User: The target is a FAS1 domain-containing protein from Actinomycetes.

Target sequence: MPTGPGSVSGMAKDPVYVAASNNPRLTTLTQALSGRMNPDVNLVDTVNKGQFTLFAPTDQAFAKLDPATMDRFKTDGAFLNSLLTYHLVNGQLTPAQVDGVHQTLDANTTLTVTGTADSLKVNEAAVTCGGISTANAQLYMIDTVLMPPPGP

Starting antibody Fv, with heavy (HC) and light (LC) chains each numbered sequentially: VH: QVQLQQSGAEVKKPGESLKISCKGSGYTSTYYYIGWVRQMPGKGLEWMGIIYLYDSRTRYSPSFQGQVTISADKSISTAYMQWSSLKASDTAMYYCARELHFVLGISSKSSSDSKAIWGQGTMVTVSS VL: DIQMTQSPSTLSASVGDRVTITCRASQSINFFLAWYQQKPGKAPKLLIYQADSLESGVPSRFSGSESGTEFTLTISSLQPDDFATYYCQQALLGTITFGQGTKLEIK

Predicted starting complex, target first:
């Protein structure tokens, strides 16, 4: 998107939720973040208030999930909240900084970013567009929804 | 109503084992953390560790690593703390709390809940 | 790793007073700070979450604020029910640290 509110330059002016909500490929994520998917779960004020890195699954990434998982988001707010906070890392991490193991906002969980700035992966998810600066966060669009690892 | 019910007070001798419980009710999800907090008589609050009820992944405070075992049985919505050999210095009130480490995403406008819900506490007395 | 330095340890005040209690974090914790009230023999009660957000059912005389790594709990006009011990709590990234506590006593 070369121009307008959903473009890279347009997103740089906005808090991360506003930036994401103007991106036509992130409609499922923004519904999940805003209470539209589950009214018990609303992260909008939280993600706009702090300094974060957001790994943002595209609508195509969500489309890979089975229907039972999508139904569960709507009925189990704690499950949805845990999943959404797993996509958030504290601090704004640029492509030069994002490599490595990071704790997520889903307590006691980690994710691993590998590759070069041109070819990043978050766990097994490929970054399709990333290092997008917003007013308060770095945003990385990913092709697969990140699932918190199962416990021991 | 969402509640955490802790097991009753315990009077023990040094060297004995003990397992105390924290049972959740009023909701069906297992996707939440239970934290454990110690309060020694007349002292402040000390975080001991957390467990994710769904899969039992556990993190201990460095001060309590190796001192206690935190576990869970998600089928009955219950978290546990266990000592293999109690010391007199273990005399304290022990609280469990749900979502102690986060108040992200779950709104006070949602179906029931405070951002953090505490059990009533279990007093453990260890004396000769 | 993260130390929370809470001050003062004890505070004497009268009904109607404006009271402030401070916590300082040893490093940046974003807004992951909560304030709790505890009365003798009772579990702690959440007052403020995310540094400045008031928990449901908590009177509006309680407020929280942050500046850098310094966090403040304010009671604008102290009531008899407010005499208790107060704790700050940080909860960044799966670790939890409480401040040492502030006992608020009747003058």
């Amino acid at each position: 998107m070369p121009t307008g509110p959903g473009s890279v330059s347009g997103m740089a002016k906005d808090p991360v939720y506003v930036a994401a909500s103007n991106n036509p490929r992130l409609t499922t994520l923004t519904q999940a973040l805003s209470g539209r998917m589950n009214p018990d779960v609303n992260l909008v004020d939280t993600v706009n208030k702090g300094q974060f890195t957001l790994f943002a699954p595209t609508d195509q990434a969500f489309a890979k999930l089975d229907p039972a998982t999508m139904d569960r988001f709507k009925t189990d707010g704690a499950f949805l909240n845990s999943l959404l906070t797993y996509h958030l890392v504290n601090g704004q991490l640029t492509p030069a900084q994002v490599d490595g193991v990071h704790q997520t906002l889903d307590a006691n969980t980690t994710l691993t970013v590998t590759g070069t700035a041109d070819s990043l992966k978050v766990n097994e998810a490929a970054v399709t567009c990333g290092g997008i600066s917003t007013a308060n966060a770095q945003l990385y669009m990913i092709d697969t929804v990140l699932m918190p690892p199962p416990g021991p | 109503q969402v509640q955490l019910q802790q097991s009753g007070a315990e009077v023990k001798k040094p060297g004995e084992s003990l397992k105390i419980s924290c049972k959740g009710s009023g909701y069906t999800s297992t996707y939440y953390y239970i934290g454990w907090v110690r309060q020694m008589p007349g002292k402040g609050l000390e975080w001991m560790g957390i467990i994710y009820l769904y899969d039992s992944r556990t993190r201990y405070s460095p001060s309590f690593q190796g001192q206690v075992t935190i576990s869970a049985d998600k089928s009955i919505s219950t978290a546990y703390m266990q000592w293999s050999s109690l010391k007199a210095s273990d005399t304290a009130m022990y609280y469990c709390a749900r979502e102690l480490h986060f108040v992200l995403g779950i709104s006070s406008k949602s179906s029931s809940d405070s951002k953090a819900i505490w059990g009533q506490g279990t007093m453990v007395t260890v004396s000769s | 790793d993260i130390q929370m330095t809470q001050s003062p340890s004890t505070l004497s005040a009268s009904v109607g007073d404006r009271v402030t209690i401070t916590c300082r974090a040893s490093q940046s914790i974003n807004f992951f700070l909560a304030w709790y009230q505890q009365k003798p023999g009772k579990a702690p009660k959440l007052l403020i979450y995310q540094a400045d957000s008031l928990e449901s059912g908590v009177p509006s005389r309680f407020s929280g604020s942050e500046s850098g790594t310094e966090f403040t709990l304010t009671i604008s006009s102290l009531q008899p029910d407010d005499f208790a011990t107060y704790y700050c709590q940080q909860a960044l990234l799966g670790t939890i640290t409480f401040g040492q506590g502030t006992k608020l006593e009747i003058k």

Reply: Every structure and outcome here is a computational prediction about the binding interface, not a measurement.

User: How does HC Tyr52 to Arg, in CDR-H2, affect predicted recognition of the target?

Reply: Predicted recognition improves. Both side chains hydrogen-bond to target Ser82, but HC Tyr31, Tyr32 and Arg57 now make extra contacts. Arginine's positive charge may also suit the nearby target Asp106. This becomes the parent sequence.

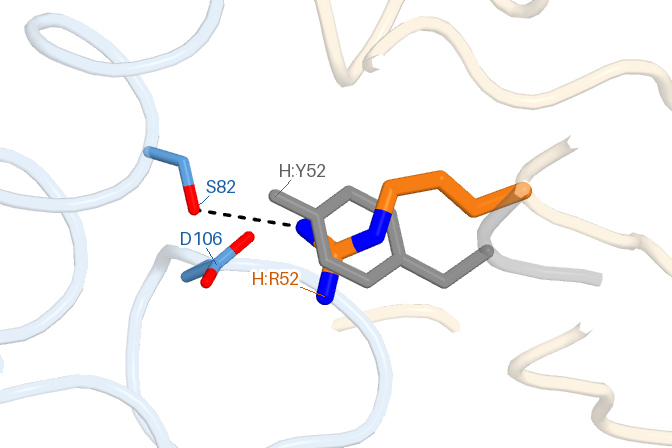
HC Tyr52 to Arg, with the old side chain gray, the new one orange, and target Ser82 and Asp106 blue. The close-ups each come from a single predicted structure, whose polar contacts are dashed; the text goes by what most predictions agree on, which may be fewer bonds.

User: Tell me plainly whether HC Phe102 to Leu with HC Ser110 to Gly, both in CDR-H3, helps or harms binding.

Reply: The pair is predicted to help. Position 102 gives up packing on target Ala107 and a backbone hydrogen bond to Asn81, while 110 makes no lasting contact either way. HC Leu104 takes over bonding to Asn81, so the loop may settle differently. Neither swap can be credited alone, and both carry forward.

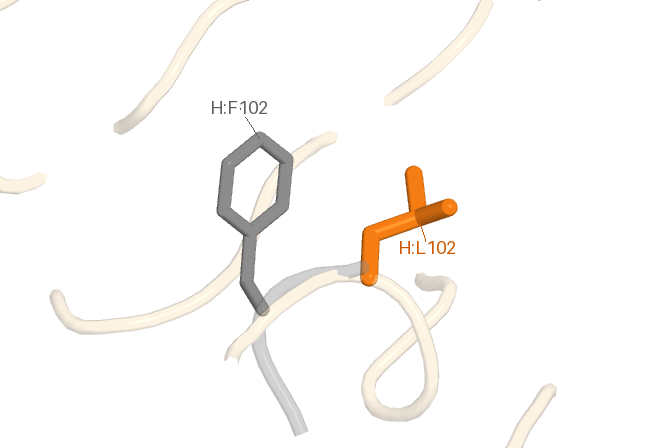
HC Phe102 to Leu, with the old binder overlaid on the new pose.

User: Which way does LC Ala91 to Ser shift affinity?

Reply: Neither way; predicted affinity is about unchanged. Neither residue at this CDR-L3 position reliably touches the target, so the added hydroxyl has no evident partner there. Alanine stays.

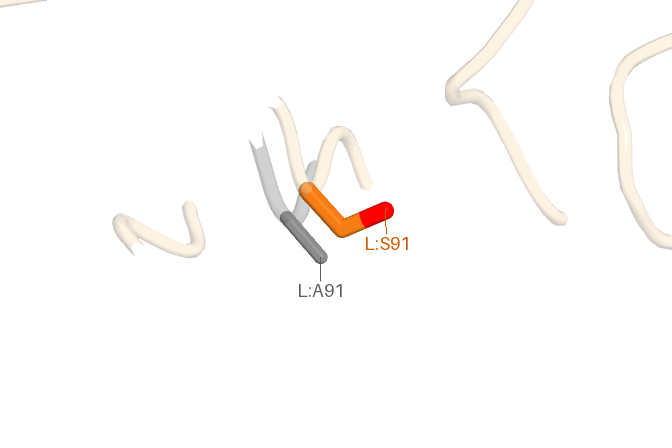
LC Ala91 to Ser, with no target residue close enough to show.

User: Would LC Leu92 to Ser, next door, be a gain or a loss?

Reply: Neither, in the model. Leucine rests against target Asn90, whereas serine hydrogen-bonds to it, apparently an even trade. The parent sequence keeps leucine.

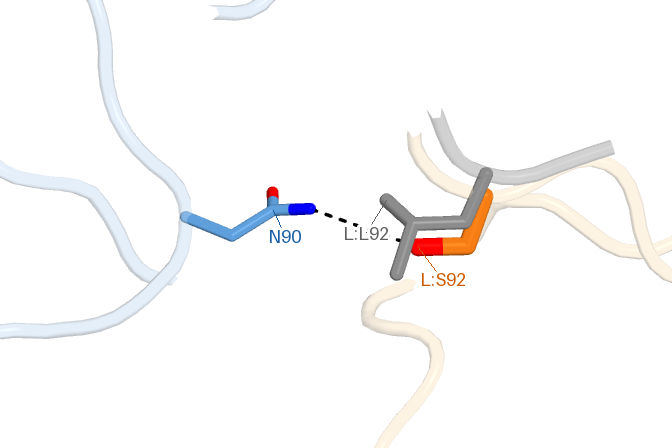
LC Leu92 to Ser beside target Asn90.

User: Does HC Ser56 to Arg with LC Phe31 to Tyr retain, exceed or fall short of the parent sequence's binding?

Reply: It is predicted to retain it. Either residue at HC 56 only grazes target Pro152. In CDR-L1, tyrosine preserves the ring's packing on target Lys49, Gly50 and Phe52, and exchanges packing on Thr46 for a hydrogen bond to its backbone. Neither swap is kept.

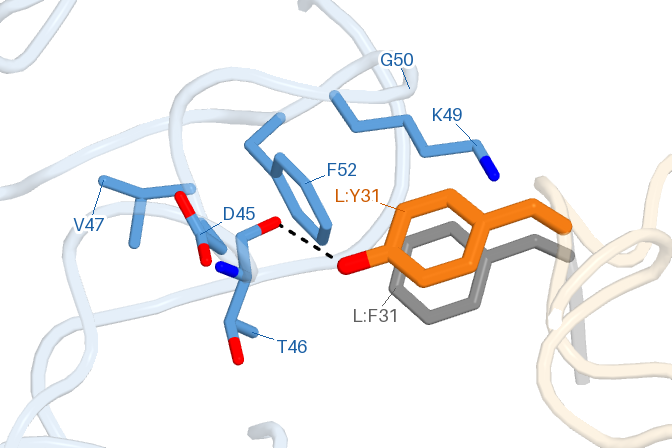
LC Phe31 to Tyr near target Thr46, Lys49, Gly50 and Phe52.

User: Is the LC Gly94 to Leu design a weaker or stronger partner?

Reply: Stronger, the prediction suggests. Glycine in CDR-L3 only brushes target Asn108, while leucine reaches Ala107. Covering that small nonpolar side chain plausibly outweighs the contacts LC Asn30 and Phe32 lose with target Phe52. Leu94 joins the parent sequence.

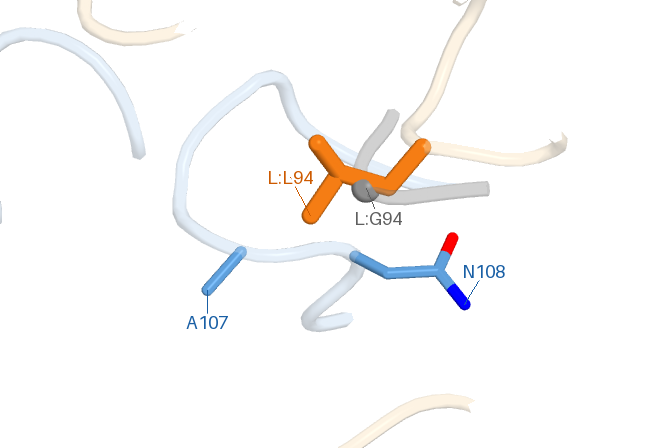
LC Gly94 to Leu beside target Ala107 and Asn108.

User: What does HC Arg57 to Val, in CDR-H2, do to recognition?

Reply: Predicted recognition looks essentially the same. Arginine lies against target Thr109 and Pro152 and hydrogen-bonds to the backbone of Pro149 and Pro150. Valine replaces all that with packing on Asn108, so those bonds seem dispensable here. Arginine stays.

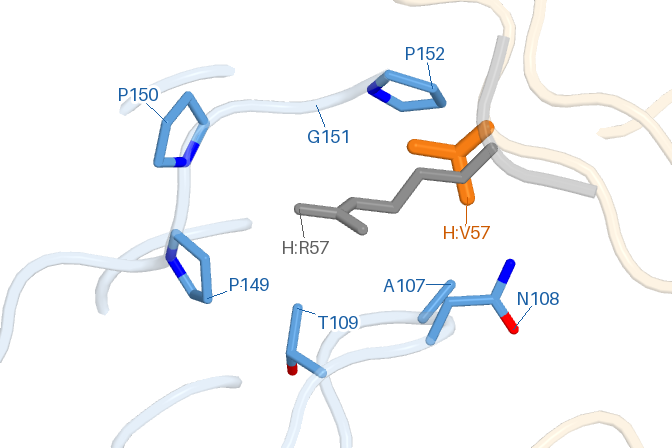
HC Arg57 to Val near target Asn108, Thr109 and Pro149 to Pro152.

User: Does HC Arg59 to Gly help or harm?

Reply: Neither, by prediction. Removing the side chain ends its hydrogen bond and packing with target Asn108. Meanwhile LC Asn30 and Phe32 regain target Phe52, which may compensate. The swap is not adopted.

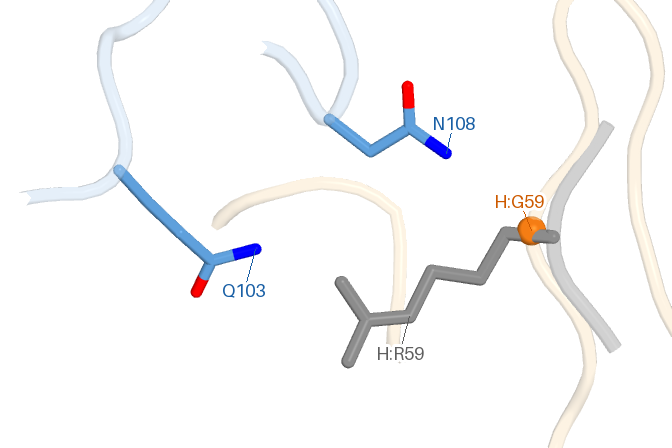
HC Arg59 to Gly near target Gln103 and Asn108.

User: Predict how LC Phe31 to Gln with LC Ser53 to Phe shifts affinity.

Reply: Downward; predicted affinity drops sharply. Gln31 hydrogen-bonds to the backbone of target Thr46 and Lys49 but loses the ring's contact with Gly50 and Phe52. In CDR-L2, Ser53 only skims target Lys49, whereas Phe53 presses on Asp45, a charged partner ill suited to a nonpolar ring. This design cannot apportion the loss, and both swaps are dropped.

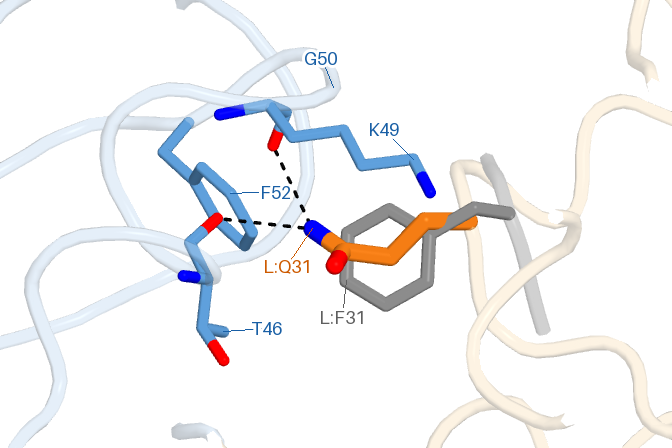
LC Phe31 to Gln, from the paired design, near target Thr46, Lys49, Gly50 and Phe52.

User: Would LC Phe31 to Gln alone be a gain or a loss?

Reply: A predicted loss, though a smaller one, which suggests Phe53 adds harm in the pair. Glutamine bonds to the backbone of target Thr46 and still touches Lys49, but again leaves Gly50 and Phe52. Since tyrosine keeps those contacts and is tolerated, this spot probably wants an aromatic ring. Phe31 stays.

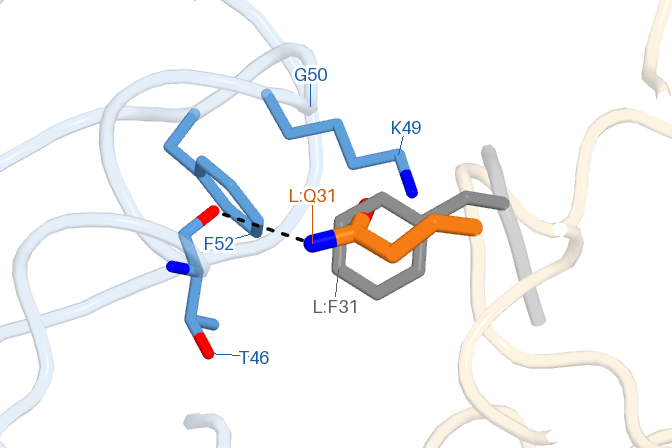
LC Phe31 to Gln alone, near target Thr46, Lys49, Gly50 and Phe52.

User: How does HC Tyr31 to Met with HC Ser107 to Tyr compare with the parent sequence?

Reply: It exceeds it in predicted binding. In CDR-H1, Tyr31 contacts target Ala78, Asn81 and Ser82, with a hydrogen bond to Asn81; flexible methionine instead lies along Gly77, Ala78 and Asn81 of that helix. In CDR-H3, Ser107 packs on target Asp40 and shares a backbone hydrogen bond with it, while tyrosine hardly reaches it. HC Tyr54 also gains target Phe79. A closer fit to the helix may explain the improvement, but neither swap is isolated. Both carry forward.

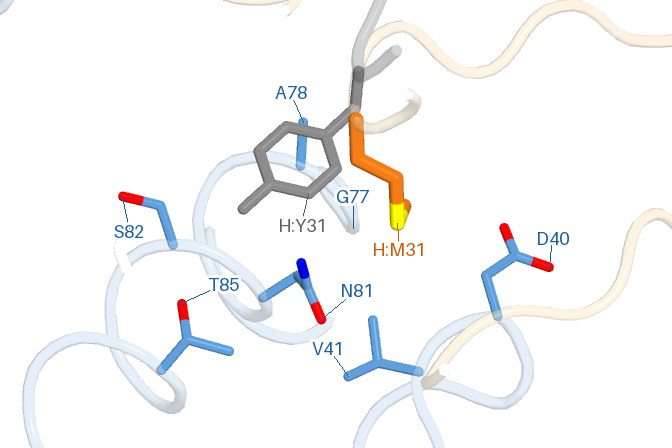
HC Tyr31 to Met near target Gly77, Ala78, Asn81 and Ser82.

User: Does HC Tyr107 to Asp make a weaker or stronger partner?

Reply: Apparently neither, in the model. Tyrosine only grazes target Asp40, and aspartate sits near the like-charged Asp45 without evident cost. This side chain seems to matter little, which hints that Met31 drives the previous gain. Tyr107 stays.

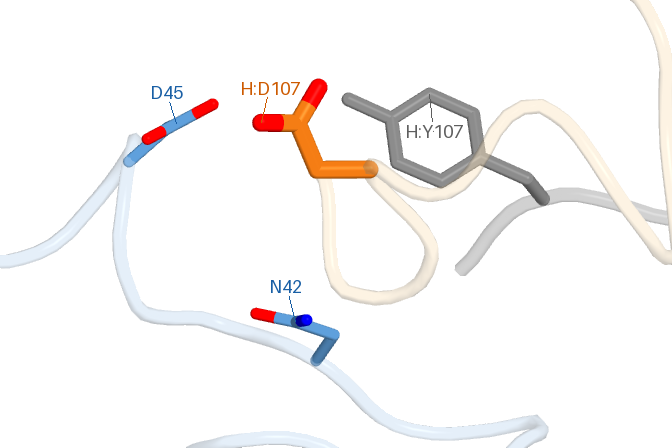
HC Tyr107 to Asp near target Asn42 and Asp45, with the old binder overlaid on the new pose.

User: Help me understand the effect of HC Arg52 to Leu on recognition.

Reply: Predicted recognition suffers badly. In the current parent sequence, Arg52 forms a salt bridge with target Asp106, whereas leucine has no stable contact. HC Arg57 takes over the bridge but abandons the backbone of target Pro149 and Pro150. As arginine also beats tyrosine here, a long, positive side chain seems to be what counts. Arg52 stays.

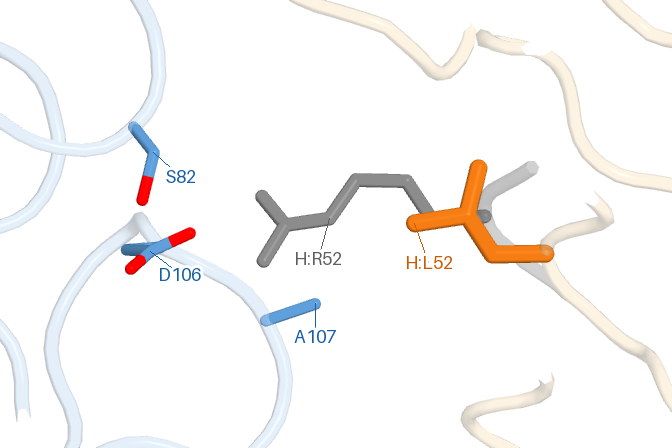
HC Arg52 to Leu near target Ser82, Asp106 and Ala107.

User: Plainly, does LC Phe32 to Tyr, in CDR-L1, help or harm?

Reply: It is predicted to harm binding greatly. Phenylalanine packs against target Phe52, while tyrosine instead touches and hydrogen-bonds to Asn90. LC Gln50 also loses its bond to target Thr46. The hydroxyl may draw the ring out of a better nonpolar fit, so Phe32 stays.

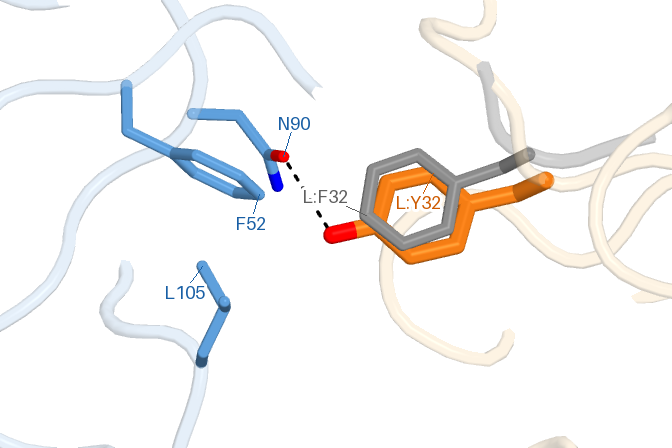
LC Phe32 to Tyr near target Phe52, Asn90 and Leu105.

User: In which direction does HC Tyr33 to Arg, in CDR-H1, move affinity?

Reply: Downward, and steeply, by prediction. Tyrosine hydrogen-bonds to the backbone of target Ala107, while arginine makes only glancing contact with Leu105 and Ala107. The rigid ring probably positions that bond in a way a flexible, charged chain cannot. Tyr33 stays.

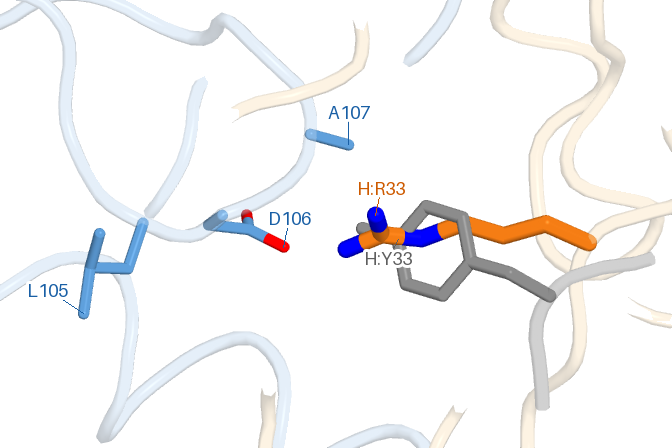
HC Tyr33 to Arg near target Leu105, Asp106 and Ala107.

User: Would HC Arg57 to Tyr be a gain or a loss?

Reply: A large predicted loss. Tyrosine keeps arginine's packing on target Ala107 and Pro152 and adds Asn108, but loses the backbone bonds to Pro149 and Pro150. Valine loses those harmlessly in an earlier parent sequence, so the bulky ring is the likelier problem. It may shift the heavy chain, since HC Met31 and Tyr54 lose target Gly77 and Phe79. Arg57 stays.

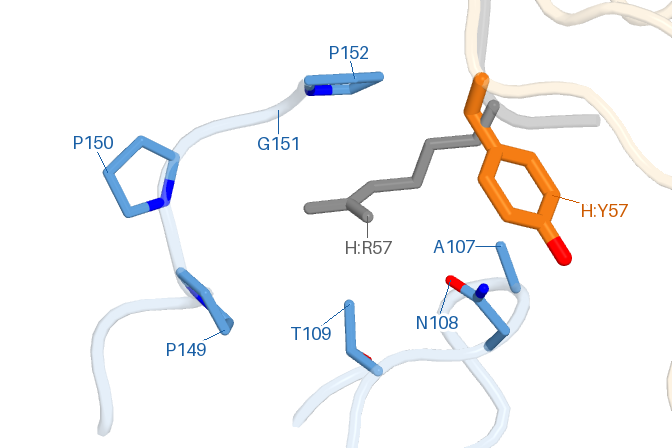
HC Arg57 to Tyr near target Ala107, Asn108 and Pro149 to Pro152.

User: Does HC Met31 to Trp retain, exceed or fall short of the parent sequence's binding?

Reply: It is predicted to fall short. Tryptophan still meets target Ala78 and Asn81 but misses Gly77, and HC Tyr54 loses target Phe79. As with tyrosine here, a ring seems to follow the helix less well than methionine. Met31 stays.

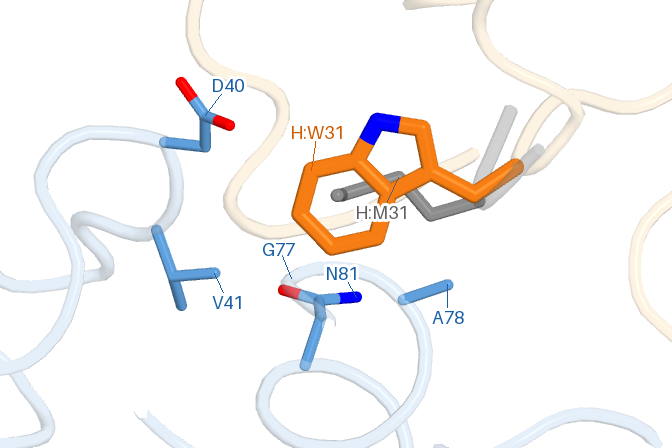
HC Met31 to Trp near target Gly77, Ala78 and Asn81.

User: Which design is best overall, and what does this target want?

Reply: The best carries HC Met31, Arg52, Leu102, Tyr107 and Gly110, plus LC Leu94. Its predicted binding is far better than the starting design's, and its interface is modelled with confidence.

Final sequence: VH: QVQLQQSGAEVKKPGESLKISCKGSGYTSTMYYIGWVRQMPGKGLEWMGIIRLYDSRTRYSPSFQGQVTISADKSISTAYMQWSSLKASDTAMYYCARELHLVLGIYSKGSSDSKAIWGQGTMVTVSS VL: DIQMTQSPSTLSASVGDRVTITCRASQSINFFLAWYQQKPGKAPKLLIYQADSLESGVPSRFSGSESGTEFTLTISSLQPDDFATYYCQQALLLTITFGQGTKLEIK

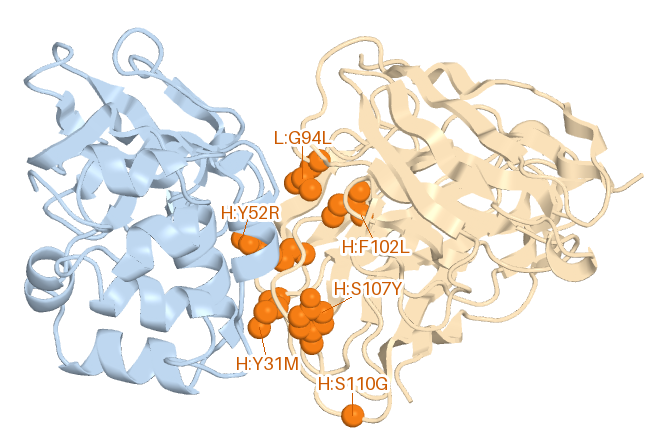
The final complex, with the target pale blue, the binder pale orange and changed side chains as orange spheres.

The predictions favor anchoring the target loop at Asp106 and Ala107 with a positive arginine at HC 52, a hydrogen-bonding tyrosine at HC 33 and a nonpolar leucine at LC 94. Around target Phe52 they favor aromatic rings: phenylalanine or tyrosine at LC 31, and phenylalanine at LC 32. Along the target helix from Gly77 to Asn81, they favor slim, flexible methionine at HC 31.

HC 59 and 107 and LC 91 and 92 tolerate the swaps tried. The predictions argue against losing the charge at HC 52, arginine at HC 33, bulky rings at HC 31 or 57 and probably LC 53, and trading aromatic packing on target Phe52 for new hydrogen bonds.